A binder for this site on a DUF4258 domain-containing protein faces a mixed chemical problem. The surface combines helices, a strand and loops, and places arginines and lysines close to hydrophobic side chains, so a partner has to accommodate both charge and nonpolar area. The binder here is an 86-residue minibinder. All structures and binding effects described below are predicted by computation, and none is measured.

Target sequence: MPRLTKHSITRLEQRCGVSKKNAPTVAKRAFKRGITHAETHGNLHRFLDTLYLSQKKGTNMRIYGNAVYVFKEDVLITVINIPKNLMEDVKELKKMKGIS

Starting binder: DEFEALLKKGRILVARAVDKNGKPFESDDFIPPSEIPEFGYMFVFFFYDDEGDLLYDFMLEYDEKEKKFIQLDDDDDVKLISAVIQ

Modelled complex:
Amino acid sequence: MPRLTKHSITRLEQRCGVSKKNAPTVAKRAFKRGITHAETHGNLHRFLDTLYLSQKKGTNMRIYGNAVYVFKEDVLITVINIPKNLMEDVKELKKMKGIS
Amino acid sequence: DEFEALLKKGRILVARAVDKNGKPFESDDFIPPSEIPEFGYMFVFFFYDDEGDLLYDFMLEYDEKEKKFIQLDDDDDVKLISAVIQ
């Protein structure tokens, strides 16, 4: 079950509209059901590469909903909005994987 | 436009920020992207403490109307000082 930092709880509310009460449930879903970095292609994969290289420590990232959930091991450290022009790529990938 | 041309050249974006007390973040804790992506002119920056734990991240978007970078988050703990393409 993923843990959350204070910063990640704040970013979930600011960027995704997820209340502090619901944050653990949403983080758990993102960890379990999110699209991994390795599963992405094209410009979406390039975006995730850029995020990965901009971070000091190795992280694992999941696309869930409209955002990138950034984990260090099993701790959610932040969430990053996906640029609007990449959201079509996300929608297509969700359809291929049967994720609504 | 001039901004779009610079983005296509892959120029480095440099952003400088202070915390809520006015202390600047160290340049080593501020890792800008090495290439400006064509992803809607949005940039993400990460700040780390001395132990390598993430303190903050913030997002910038270029506002073509104002011809300036705008911090997308309303965050009392980080204020943008400047952002330029080099």

At the start, binder strands 3 and 4 lie against the target, with loops making contacts on either side. Each design edits the parent sequence, meaning the best so far, and is compared with it.

Design 1 is E35→Q/D57→A. Binder E35 only grazes target R46, whereas D57, on strand 4, forms salt bridges with target R11 and R15 and hydrogen-bonds to H7 and T78. Predicted affinity decreases, and no reliable pose emerges. Alanine can make none of those side-chain bonds, which makes it the likelier cause, although the two edits are not separated.

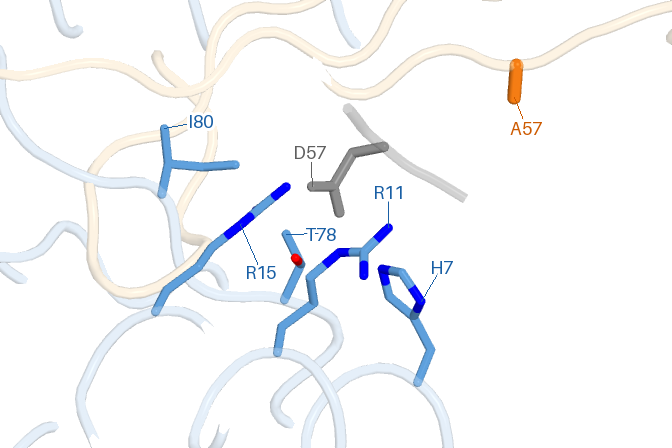
D57→A laid onto the parent's pose near target H7, R11, R15 and T78, with the old side chain gray, the new one orange and target residues blue. In every panel, a dashed line is a polar contact in that particular model; the text goes by what most predictions agree on, which may be fewer bonds.

Design 2 is I31→V/M42→F/G52→K. Binder M42, on strand 3, rests against target F47 and P83; in the loops, G52 brushes target K57 and I31 has no stable contact. The design ranks lower, and its placement is uncertain. A rigid ring may fit poorly where methionine can flex, or the new lysine may be repelled by the target's lysines.

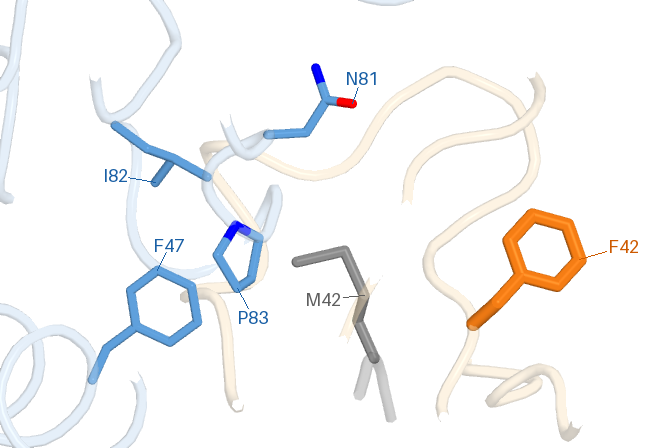
M42→F laid onto the parent's pose near target F47, N81, I82 and P83.

Design 3 is E35→H/F46→I/Y48→E. Besides the peripheral E35, this changes two strand 3 aromatics: F46 covers target L51, S54, Q55 and I80, and Y48 lies against target Q55 and K56, hydrogen-bonding to the K56 backbone. The combination is predicted to impair binding and yields no dependable pose. Losing both rings plausibly removes too much packing surface.

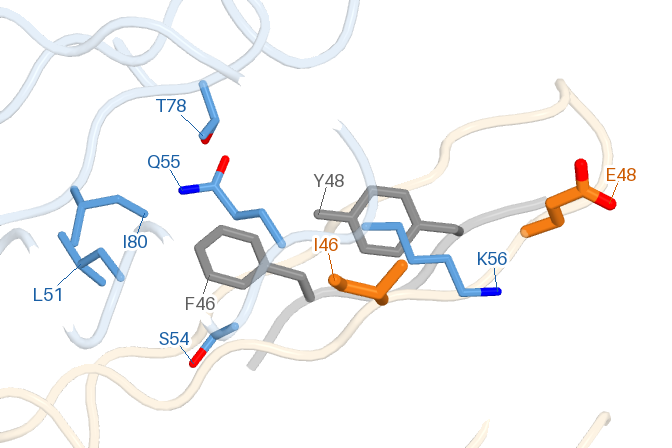
F46→I and Y48→E laid onto the parent's pose near target L51, S54, Q55, K56 and I80.

Design 4 is E35→W/F58→M/D73→S. Binder E35 and F58 have only marginal contacts, with target R46 and R15 respectively, while loop residue D73 forms a salt bridge with that R15. The edits are predicted to be damaging, and the model cannot place the binder with confidence. The lost charge pair is one possible reason, but the bulky tryptophan or the change in strand 4 could also contribute.

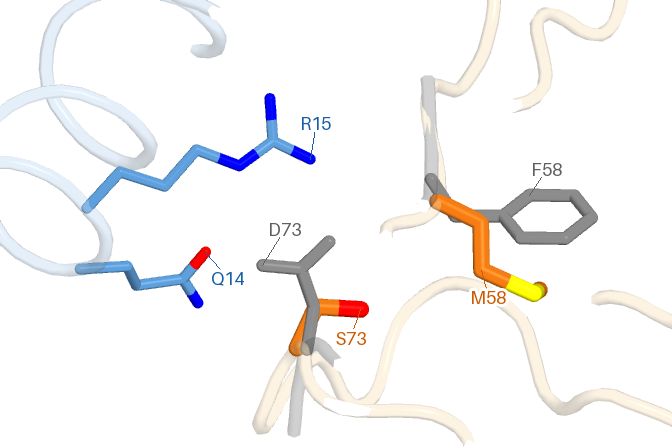
D73→S and F58→M laid onto the parent's pose near target Q14 and R15.

Design 5 is F39→Y/L55→V/D57→N. Binder F39 reaches from a loop to target R46, F47 and L86, L55 skims target H7, and D57 pairs with the two arginines. Predicted affinity falls, again without a trustworthy pose. Asparagine keeps the shape of aspartate but not its charge, which may matter here, though the other edits cloud the comparison.

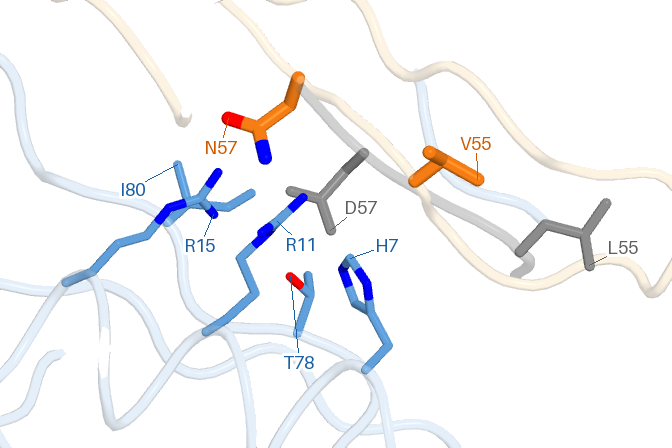
D57→N and L55→V near target H7, R11, R15 and T78.

Design 6 is D57→S alone, at the residue linking target H7, R11, R15 and T78. It ranks lower and has no well-defined pose. This isolates the position. Since the designs with alanine, asparagine and serine all lose ground, the natural inference is that the target's arginines need a negative charge here.

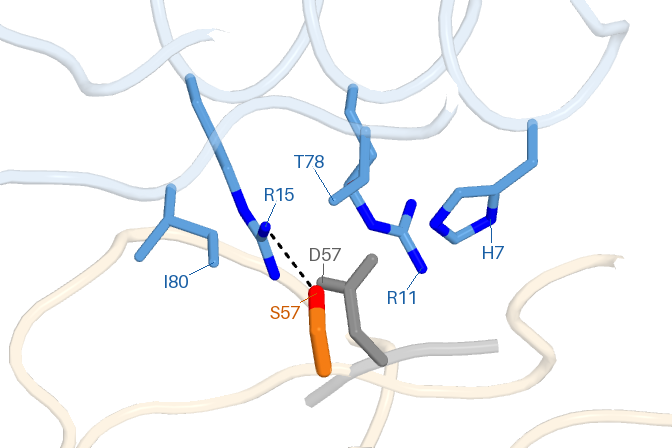
D57→S near target H7, R11, R15 and T78.

Design 7 is I12→P/S27→V, in a binder loop and strand 2 respectively; neither residue has a lasting target contact. Predicted affinity increases greatly, and this becomes the parent sequence. The new residues also stay off the target, but the pose shifts. Binder D29 gains a hydrogen bond to target S54, the F39 backbone gains one to target N85, and Y48 switches its bond from the backbone of target K56 to that of Q55. Binder M42 leaves target F47. The contacts do not explain the size of the gain. Proline restricts a loop and valine suits a strand, so either might act through the binder's own fold.

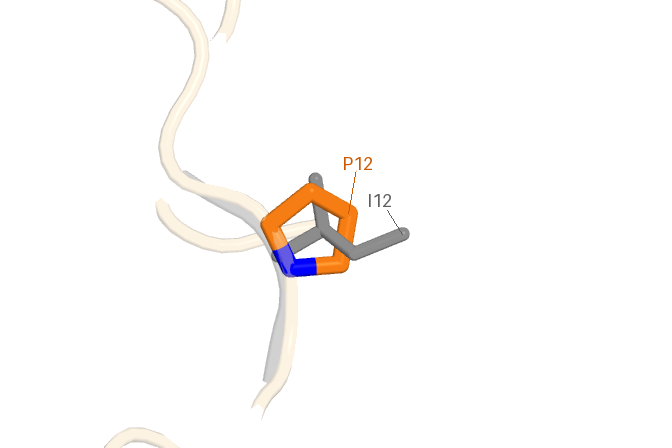
I12→P, with the old binder laid onto the new pose and no target residue close enough to draw.

Design 8 is L13→I/G52→D/D53→E. Only G52 meets the target, lightly, at K57. The set is predicted to be advantageous and is carried forward. Binder D52 now lies against target K56 and forms a salt bridge with it, while I13 and E53 make no stable contact and binder D28 loses a backbone hydrogen bond to that lysine. An acid beside the target's lysine loop is the most visible explanation, though it is not tested alone.

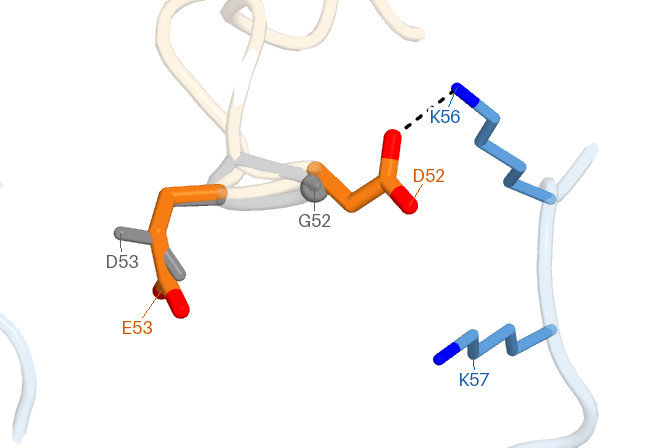
G52→D and D53→E near target K56 and K57.

Design 9 is M59→E. This strand 4 methionine, which started against target R15 and N81, sits on target F47 and P83 in the parent sequence. The edit is predicted to impair binding. Glutamate turns to form a salt bridge with target R15 and hydrogen bonds with N81, while binder D75 and D73 lose their bonds to those same residues. It seems to give up hydrophobic packing only to compete for partners that are already served.

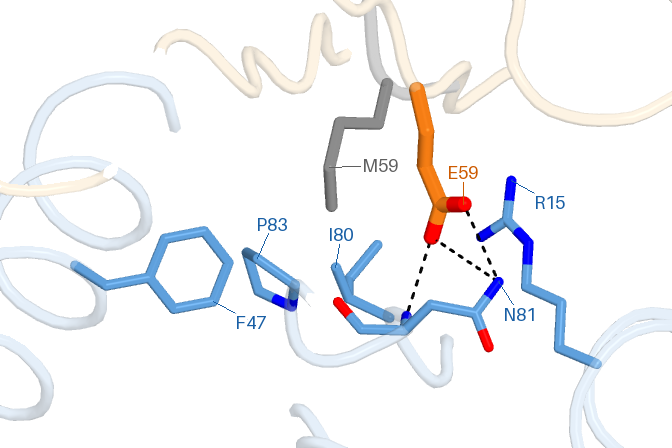
M59→E near target R15, F47, N81 and P83.

Design 10 is D29→H, at the strand 2 residue that hydrogen-bonds to target S54. It ranks higher and becomes the parent sequence. Histidine keeps that bond, and binder I31 loses contact with target T50, so the contacts offer no clear reason. A serine partner needs no charge, and removing one from an acidic binder may help.

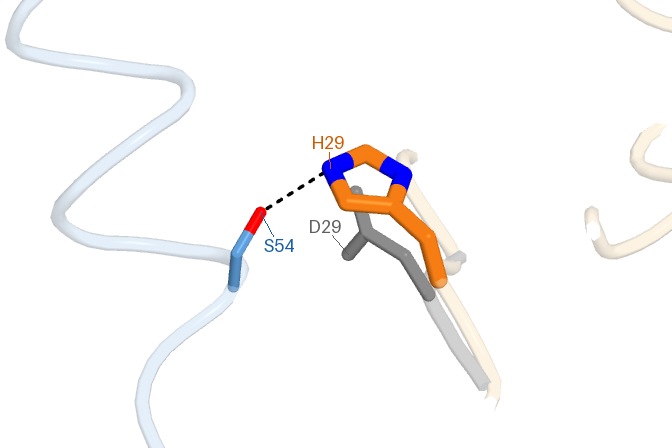
D29→H beside target S54.

Design 11 is P33→L/Y48→F. Loop residue P33 has no stable target contact; Y48 lies against target K56 and hydrogen-bonds to its backbone. Predicted affinity decreases sharply. Binder L33 reaches target F47, but F48 makes no hydrogen bond and hardly meets target K56. The missing hydroxyl may cost something, as may freeing a loop that proline had constrained.

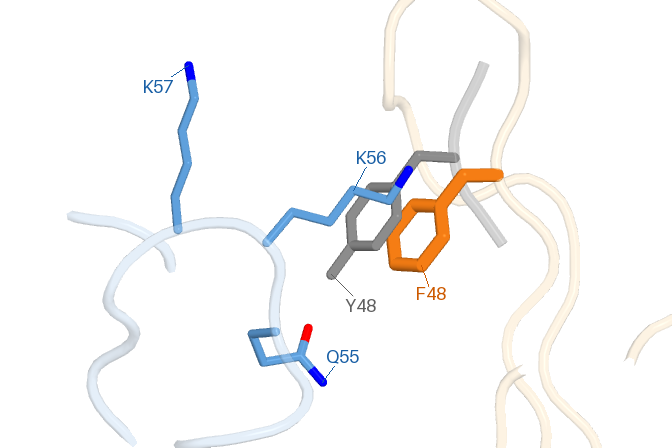
Y48→F near target Q55, K56 and K57.

Design 12 is P24→A/Y56→E/M59→E. Binder P24 has no regular target partner, Y56 on strand 4 grazes target H7 and R11, and M59 covers target F47 and P83. The design ranks far lower. E56 forms a salt bridge with target R11, and E59 again trades its hydrophobic contacts for target R15 and N81. The added charge pairs apparently fail to repay what is lost.

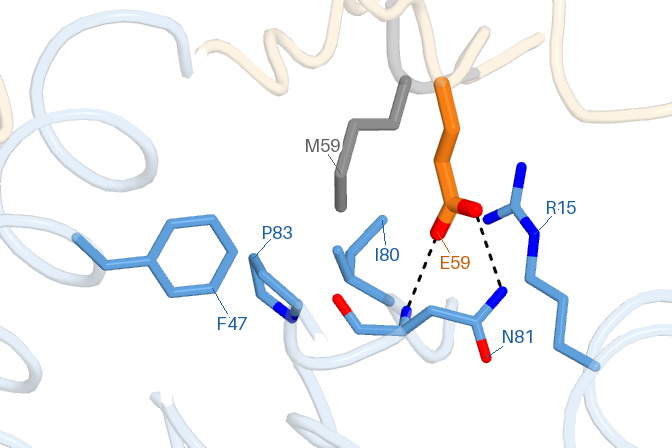
M59→E near target R15, F47, I80, N81 and P83.

Design 13 is Y56→E/M59→E/E61→V, joining the same two strand 4 edits to one at a residue with no stable target contact. It is predicted to be severely damaging. Binder E56 pairs with target R11, E59 bonds to target N81, and V61 stays clear. Binder D75 and D76 lose their bonds to target R15 and Q14, suggesting that the new acids disturb the existing acidic loop.

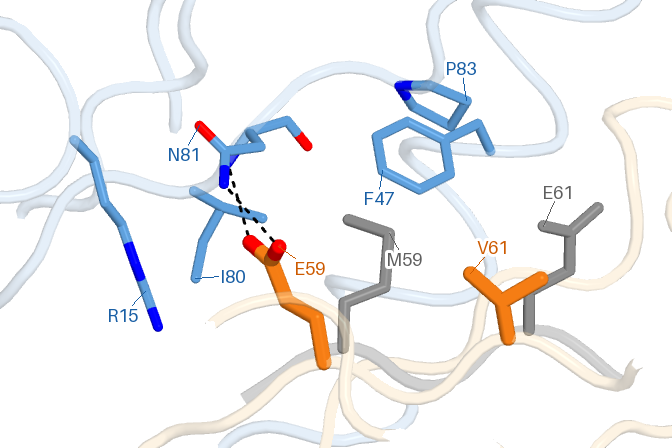
M59→E and E61→V, with target R15, F47, N81 and P83.

Design 14 is P12→I/D52→G/F58→L. Binder P12 is off the interface, D52 contacts target K56 and K57 and forms a salt bridge with the former, and F58 brushes target R15. Predicted affinity drops steeply. G52 retains only a glancing contact with target K57, and neither I12 nor L58 holds one. Two of these edits undo parts of earlier gains, which is consistent with P12 or D52 mattering but does not apportion the loss.

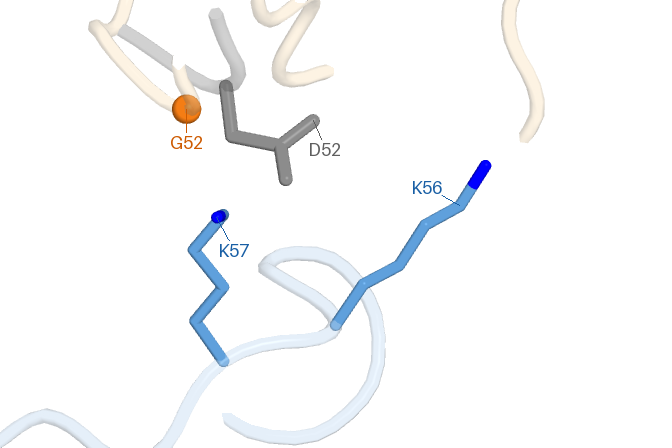
D52→G near target K56 and K57.

Design 15 is F46→W/Y48→F/L55→R. Binder F46 rests on target S54, Q55 and I80, Y48 engages target K56, and the L55 backbone hydrogen-bonds to target H7. The set is predicted to be tolerated, ranking about level, and the parent sequence stays. W46 additionally reaches target L51 and T78 and hydrogen-bonds to S54, F48 moves to target K57, and R55 keeps the backbone bond. Binder H29 loses its hydrogen bond and D52 its salt bridge, so gains and losses may cancel. Y48→F is evidently not always costly, so it cannot simply be blamed for design 11.

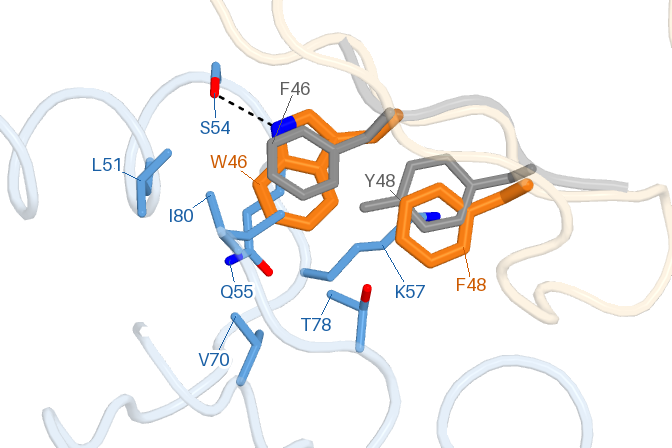
F46→W and Y48→F near target L51, S54, Q55, K57, T78 and I80.

Design 16 is Y56→E/M59→E, replacing the tyrosine that skims target H7 and R11 and the methionine on target F47 and P83. The pair is predicted to impair binding greatly. Binder E56 pairs with target R11 and E59 bonds to target N81, while binder D73 and D76 lose their hydrogen bonds to target N81 and Q14. The third edits in designs 12 and 13 are thus not needed for a large loss. M59→E alone cost less, albeit on an earlier parent sequence, so Y56→E probably adds to the penalty, perhaps by crowding negative charge around binder D57.

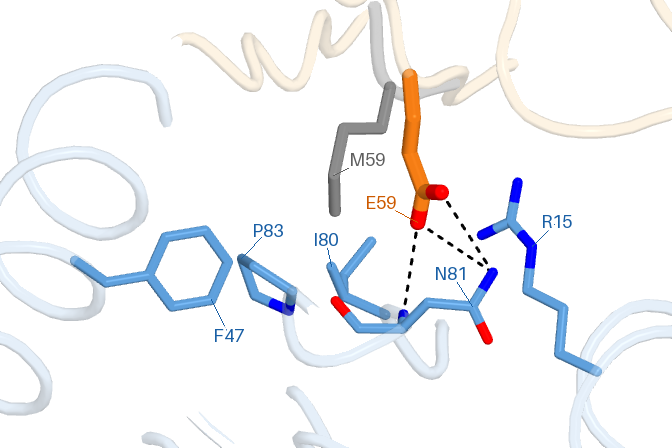
M59→E shown with target R15, F47, I80, N81 and P83.

The best overall is design 10, which carries I12→P/L13→I/S27→V/D29→H/G52→D/D53→E. It ranks far higher than the starting binder, and its predicted interface is confident.

Final binder: DEFEALLKKGRPIVARAVDKNGKPFEVDHFIPPSEIPEFGYMFVFFFYDDEDELLYDFMLEYDEKEKKFIQLDDDDDVKLISAVIQ

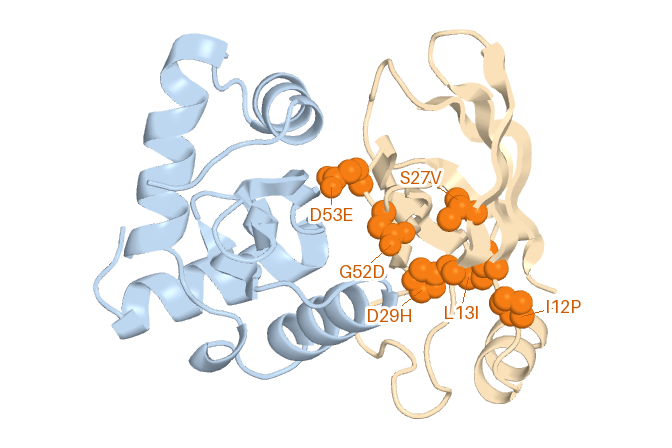
The final complex, with the target pale blue, the binder pale orange and the side chains that differ from the start as orange spheres.

For this target, the predictions favor acids in particular places. Binder D57 is the best-supported anchor, facing target H7, R11, R15 and T78. Binder D73, D75 and D77 also pair with those arginines, and D52 meets target K56. Hydrophobic side chains carry much of the rest: binder M59 on target F47 and P83, F39 on F47 and L86, M42 on P83, V44 on L51 and I80, and L54 on I77 and T78. Of these, only position 59 is tested alone, and V44 and L54 are never edited. Aromatics appear to suit binder positions 46 and 48, and histidine is preferred to aspartate at 29, opposite target S54. Away from the interface, P12 and V27 are favored as a pair. The predictions argue against neutralizing D57, shrinking both strand 3 aromatics, or placing glutamate at 59, especially together with another at 56, even where new salt bridges form.